# Tuning a minibinder against a restriction endonuclease S subunit

An arginine stood out at this site on restriction endonuclease subunit S from Prevotellaceae. It lay between two leucine-rich stretches, where both the first helix and a loop of a 64-residue minibinder met it.

Target sequence: MIVADFRFAYNPARINVGSIAMYTGEKPCMISSLYVCFKTTKEVNNEWLMQLLKTPKMNYYYNVNGEGGVRVYLFYPNFARIRMSIPKIEEQKKIAKLLNLIDERIATQSKIIEDLKKLKSAIVEKVFCSPNQEYPMCRIEGFEQALSTYKMSDFSSRIATKNKDSKCSLVLTIAAQYGLVNRVFSSLYQI

Starting binder: SKAIADVAEMIELIFELFPFTDEQKRKVREAFARAVKTAKETGDEENGLLTPEVMGLLMGVVNS

Modelled complex:
């Protein structure tokens, strides 16, 4: 079990089917050492990064940087070298806020879920770009500077601390639809 | 309410991202104001704010 100050974890065998999540809690937690865990620097808003990491564009890079045939395995060194173009922190926050507000409506609006999903997909396509692009299709009003390109390792560090002395009792797992969930709860709800 | 404020903020952020004209923004804001009034009267502020009219006006620009 890994116990640490991580904010992100992914299953290297399943990242290309959505097994990547962010821990938002404040309690000490632990997760299987099967997962790759990492944290970020202050230049990156974690909510913006979580939205980027779930995009179809990023999924393409997981597949091409992974190893294996039918089941792609993404080792941390290969994940760490993936490049992405990053706007300034204030633009990251606005994009993340917009996408999170849409996600909250998707969770509560049964009548218009399909339209909200289409809206989210359109925004994601326009605000995230490929590593070799410095200008996305759309910018939040007032932001015109080219995006800067970084490797994951430029703003994140792997965490592999083990649970000595059983100080942490909160055990998590990744459920692709729900993110990091309590492992006991995921068994009860068949997640 | 929080739901009204959140949807209002979502709409204004969409205006910052997509090329809405002033007339298109006015139509969306008026449709949202009607949706808020109806949602308060029917007690449906969690689910009644993003009506087909509001969504149609937003998607008309987003998809163009």
């Amino acid at each position: 079990m890994i116990v640490a100050d991580f904010r992100f974890a992914y299953n290297p065998a399943r990242i290309n089917v959505g097994s990547i999540a962010m821990y938002t809690g404040e309690k000490p937690c632990m997760i299987s050492s099967l997962y790759v865990c990492f944290k970020t620097t202050k230049e990156v808003n974690n909510e913006w990064l979580m939205q980027l990491l779930k995009t179809p564009k990023m999924n393409y890079y997981y597949n091409v940087n992974g190893e294996g045939g039918v089941r792609v395995y993404l080792f941390y060194p290969n994940f760490a070298r993936i490049r992405m173009s990053i706007p300034k922190i204030e633009e990251q926050k606005k994009i993340a806020k917009l996408l999170n507000l849409i996600d909250e409506r998707i969770a509560t609006q049964s009548k218009i879920i399909e339209d909200l999903k289409k809206l989210k997909s359109a925004i994601v396509e326009k605000v995230f770009c490929s590593p070799n692009q410095e200008y996305p299709m759309c910018r939040i009003e007032g932001f015109e500077q080219a995006l800067s390109t970084y490797k994951m390792s430029d703003f994140s560090s792997r965490i592999a601390t083990k649970n000595k002395d059983s100080k942490c009792s909160l055990v998590l797992t990744i459920a692709a639809q729900y993110g990091l969930v309590n492992r006991v709860f995921s068994s009860l709800y068949q997640i | 309410s929080k739901a009204i404020a959140d949807v209002a903020e979502m709409i204004e952020l969409i205006f910052e991202l997509f090329p809405f004209t002033d007339e298109q923004k006015r139509k969306v804001r008026e449709a949202f104001a009607r949706a808020v009034k109806t949602a308060k009267e029917t007690g449906d502020e969690e689910n009644g704010l993003l009506t087909p009219e509001v969504m149609g006006l937003l998607m008309g620009v987003v998809n163009s």

Nothing was tested at the bench, so the structures and binding effects are all computed predictions.

That arginine was R105. Throughout, residues numbered above 64 are the target's, and the rest are the binder's. Each design was made from the best one so far, called the template.

## 1. N47H

N47H was predicted to impair binding severely. The binder's loop asparagine had made a backbone hydrogen bond to target Q109, whereas the histidine version could not be placed reliably. The ring may have been too bulky there.

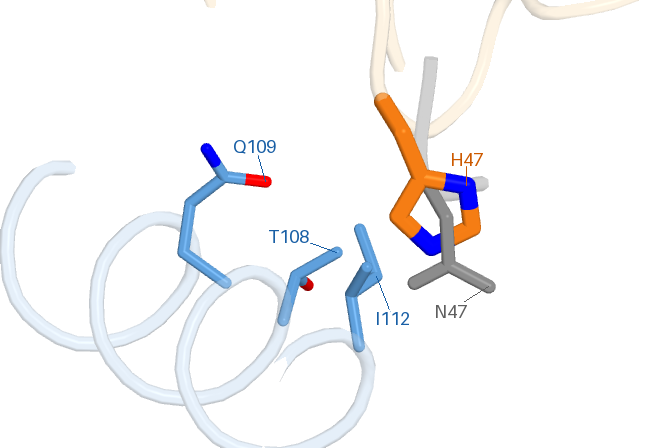
N47H beside target T108, Q109 and I112, with the old side chain gray, the new one orange and target residues blue. In every panel, a dashed line is a polar contact in that particular model; the description keeps to bonds found in a majority of the models.

## 2. I14M and M59Q

I14M with M59Q came out ahead in the prediction and became the template. In helix 1, M14 kept the isoleucine's contact with target L98 and also reached I123, as a longer, flexible side chain can. In helix 3, Q59 traded packing against K118 and L119 for a hydrogen bond to the D115 backbone. This design alone could not separate the two changes.

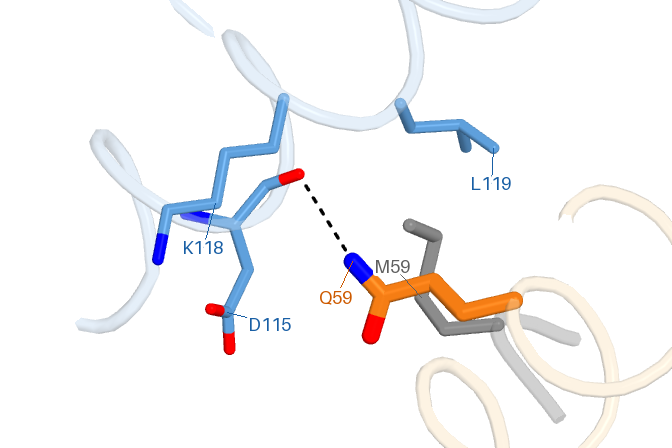
M59Q with target D115, K118 and L119.

## 3. N47D

With N47D, the binder was predicted to bind much more tightly, and the change was carried forward. D47 gave up the bond to target Q109 and settled against S110, hydrogen bonding to both its backbone and its side chain. A carboxylate is a good acceptor for a backbone NH and a hydroxyl. That apparently outweighed losses elsewhere, including binder D44's salt bridge to K111.

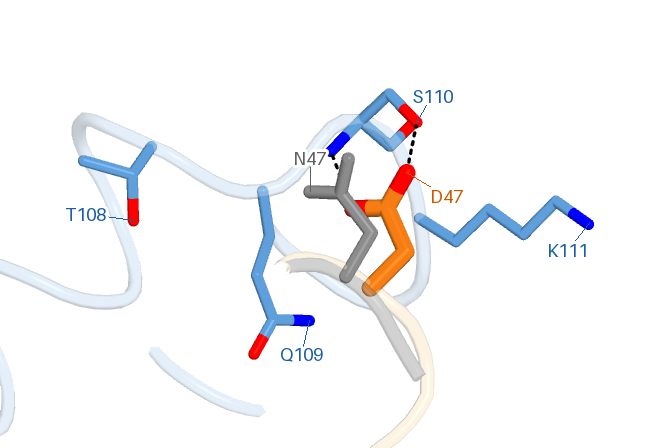
N47D with target T108, Q109, S110 and K111.

## 4. D6E and Q59M

D6E plus Q59M left predicted binding about the same, so the template stayed. E6 added a salt bridge to target R105 but remained near the like-charged E104, which lost its own bridge to binder K2. M59 swapped the D115 bond for packing on K118 and L119. The gains and losses may have cancelled.

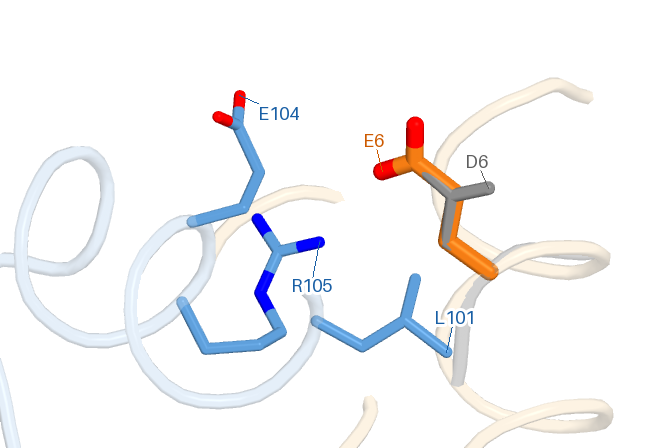
D6E with target L101, E104 and R105.

## 5. E16Y

The E16Y design was predicted to bind far worse. The glutamate had formed a salt bridge with target K94 and a backbone-to-backbone hydrogen bond with E141. Tyrosine lay against K94 and I140 but made neither bond, suggesting that extra packing was a poor substitute for these polar links.

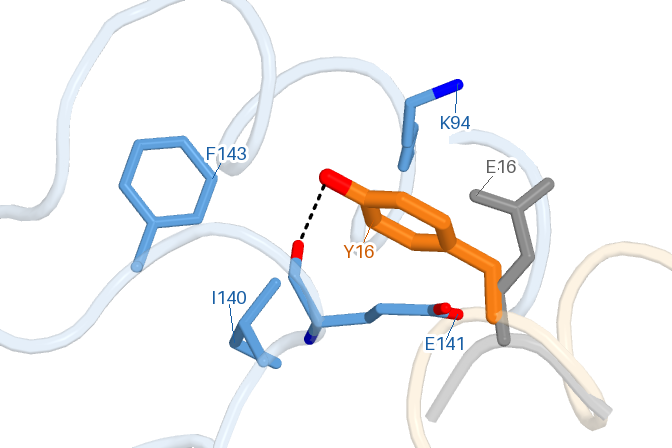
E16Y with target K94, I140, E141 and F143.

## 6. G60E

G60E made no real difference to predicted binding and was not kept. Neither residue held a lasting contact with the target from this helix 3 position, so the new charge presumably had little to act on.

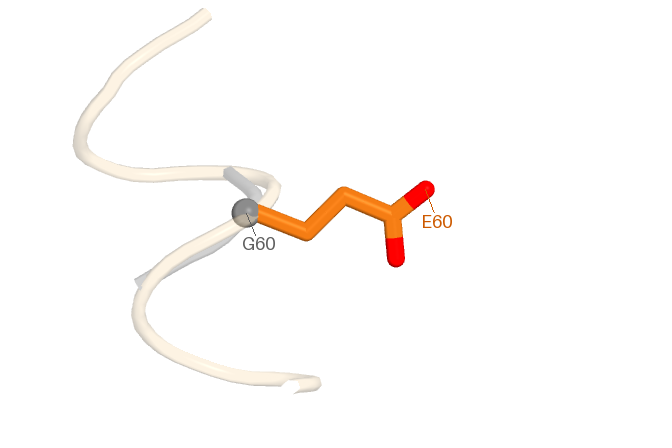
G60E, with no target residue near enough to draw.

## 7. A3P and D47N

Combining A3P with D47N put the design far behind in the prediction. Alanine and proline alike only grazed target R105, while N47 lost both bonds to S110 and merely brushed that loop. Given design 3, losing the aspartate was a likely cause, though the proline may have contributed.

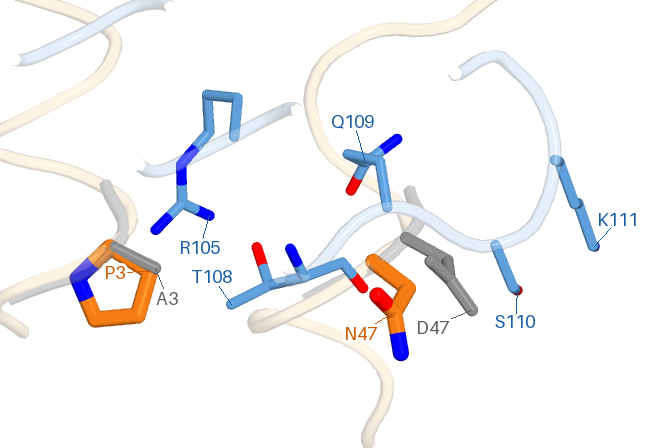
D47N and A3P with target R105, T108, Q109, S110 and K111.

## 8. M55L

The binder carrying M55L was predicted to bind much more weakly. Methionine had spanned target I112, D115, L116 and L119, but leucine reached only I112. Binder D47 also lost its bonds to S110, and E46 its salt bridge to R105. The shorter, branched side chain seemed to cover this patch poorly and disturb the neighbouring loop.

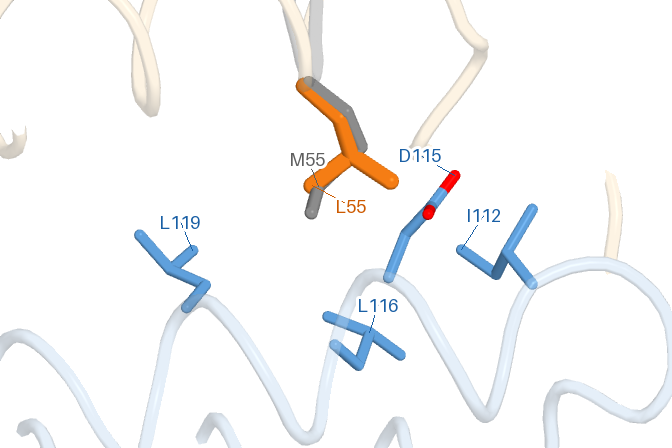
M55L with target I112, D115, L116 and L119.

## 9. L17A and D47N

Together, L17A and D47N were predicted to impair binding greatly. L17 had nestled against target V127, C138, R139 and I140, and alanine only skimmed the last three. N47 exchanged the S110 bonds for a backbone bond to Q109. Since asparagine had already fared much worse than aspartate, the cost of trimming the leucine remained unclear.

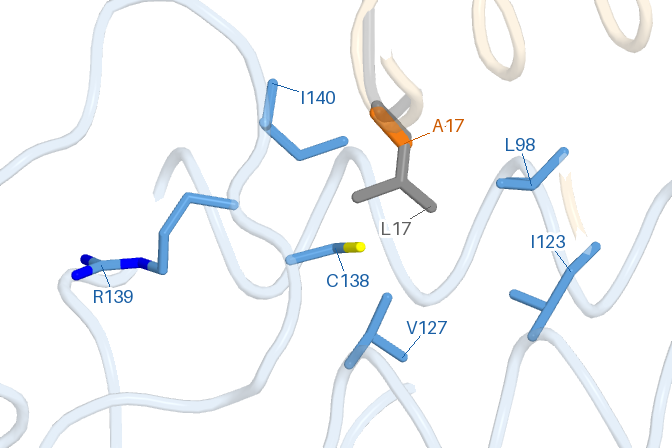
L17A with target L98, I123, V127, C138, R139 and I140.

## 10. M14W and L17E

M14W with L17E came out far behind in the prediction, and no dependable binding arrangement emerged. In the template, M14 touched target L98 and I123, and L17 sat in the mostly nonpolar patch around V127 and I140. Crowding by tryptophan, burial of a charge, or both could explain the result.

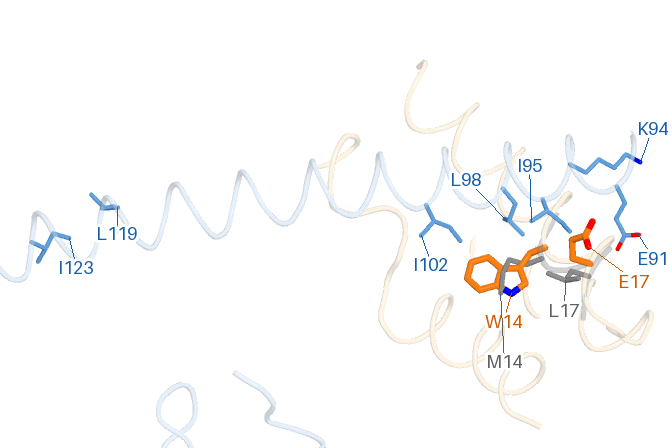
L17E and M14W with target E91, K94, I95, L98, I102, L119 and I123.

## 11. L17Q and L50H

The design with L17Q and L50H was predicted to bind far worse. Its position on the target was too uncertain to read new contacts. One leucine had covered the patch around target V127 and the other had leaned on R105, so the more polar replacements plausibly spoiled packing at either spot.

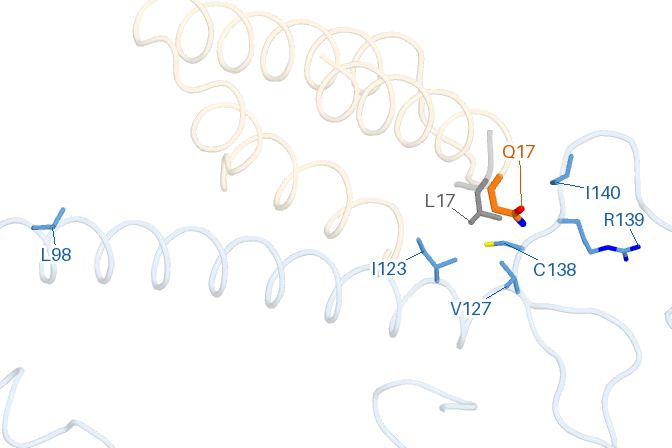
L17Q with target L98, I123, V127, C138, R139 and I140.

## 12. L13E and D47S

L13E and D47S were predicted to impair binding sharply, leaving no trustworthy model of the complex. L13 had rested on target K94, K97 and L98. Lysines might seem to invite a glutamate, but their hydrocarbon stems also offer a nonpolar surface. Serine may also have failed to replace D47's bonds to S110, so neither change could be singled out.

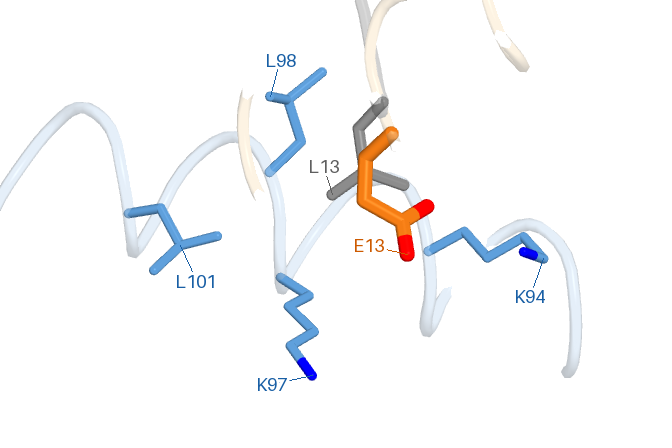
L13E with target K94, K97, L98 and L101.

## 13. Q59M

On its own, Q59M came out about level in the prediction, and glutamine stayed. Packing on target K118 and L119 replaced the D115 backbone bond, apparently an even trade. This suggested that I14M drove the gain in design 2, although the template had changed since then.

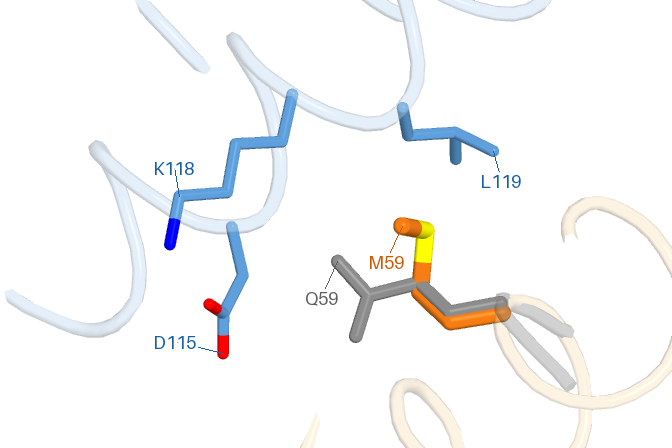
Q59M with target D115, K118 and L119.

## 14. E23D and V54I

E23D with V54I was predicted to improve binding, and both entered the template. Neither position touched the target consistently before or after, so their contacts did not explain the gain. Elsewhere, binder E46 regained a backbone bond to R105, V62 reached A122, Q59 moved its bond from D115 to L119, and F18 left K126. A subtle repositioning of the binder was one possible reason.

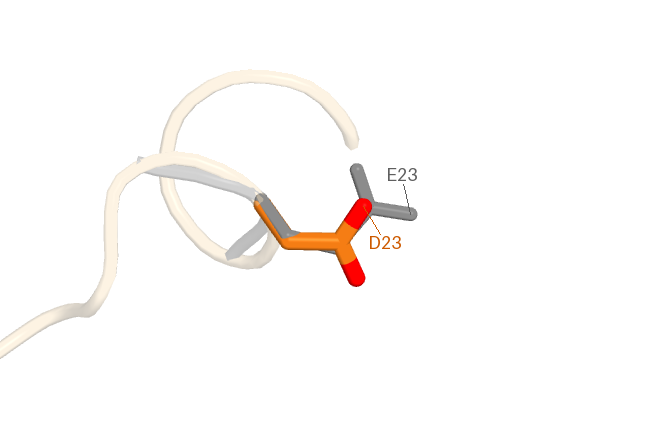
E23D, with no target residue close enough to show.

## 15. D47Q and M55L

With D47Q and M55L, the binder was predicted to bind far more weakly. Q47 made hydrogen bonds to target T108, Q109 and S110, but lacked the aspartate's charge and its bond to the S110 backbone. L55 kept I112 and L116 while losing D115 and L119. M55L alone had been costly in design 8, so glutamine's share was unknown.

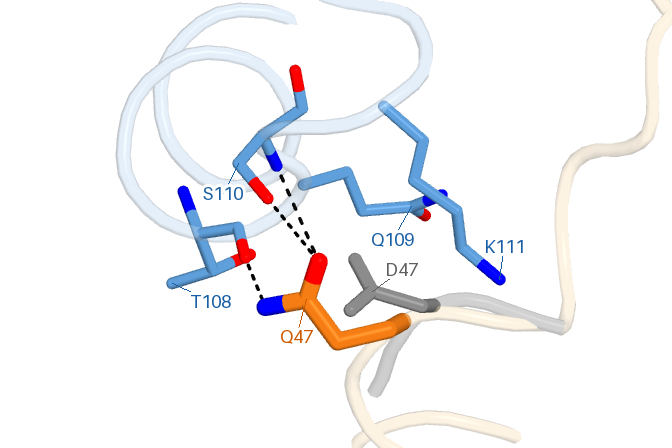
D47Q with target T108, Q109, S110 and K111.

## 16. E9V and L13D

The pairing of E9V and L13D fell far behind in the prediction, with no reliable placement on the target. E9 had lain along target K97 and L101, beside L13 on K94, K97 and L98. As in design 12, an acid facing L98 was a reasonable suspect, but it again came with a second change.

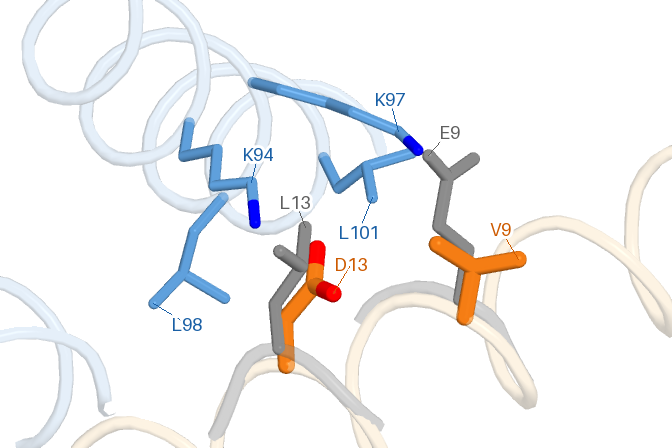
L13D and E9V with target K94, K97, L98 and L101.

## 17. A3D and K25Q

A3D plus K25Q was predicted to bind about as well as the template, and neither was kept. D3 turned a glancing contact with target R105 into a salt bridge, while position 25 stayed out of the interface. Salt bridges at an interface's edge often add little because water competes for both charges, which may have applied here.

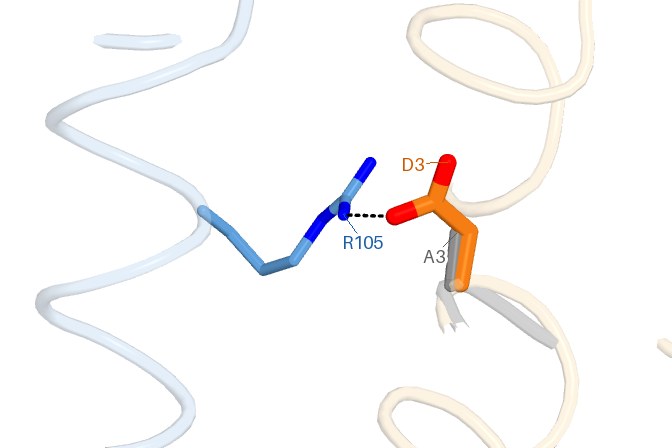
A3D with target R105.

## What this target wants from a binder

Design 14 was the best overall. It carried I14M, E23D, N47D, V54I and M59Q, and was predicted to bind far better than the start, with a confidently modelled interface.

Final binder: SKAIADVAEMIELMFELFPFTDDQKRKVREAFARAVKTAKETGDEEDGLLTPEIMGLLQGVVNS

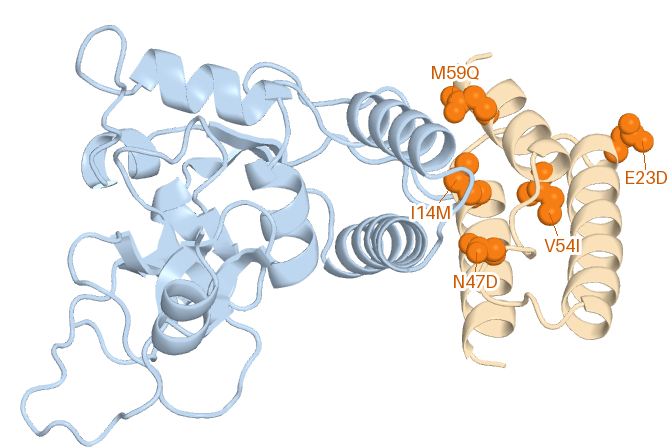
The final complex, with the target pale blue, the binder pale orange and side chains that differ from the start as orange spheres.

The predictions most clearly favored three binder residues, each tested by a single change: aspartate at 47 to bond with target S110, methionine at 55 to span the patch from I112 to L119, and glutamate at 16 to pair with K94. They also favored methionine at 14 and leucines at 13, 17 and 50 for nonpolar packing, though that evidence came from paired changes.

Position 59 accepted glutamine or methionine, position 60 tolerated glutamate, and designs with extra salt bridges to target R105 showed no predicted gain. D23 and I54 helped as a pair, for unclear reasons. The predictions argued against histidine or asparagine at 47, leucine at 55 and tyrosine at 16. With less certainty, they also disfavored acids at 13, tryptophan at 14, and small or polar residues at 17.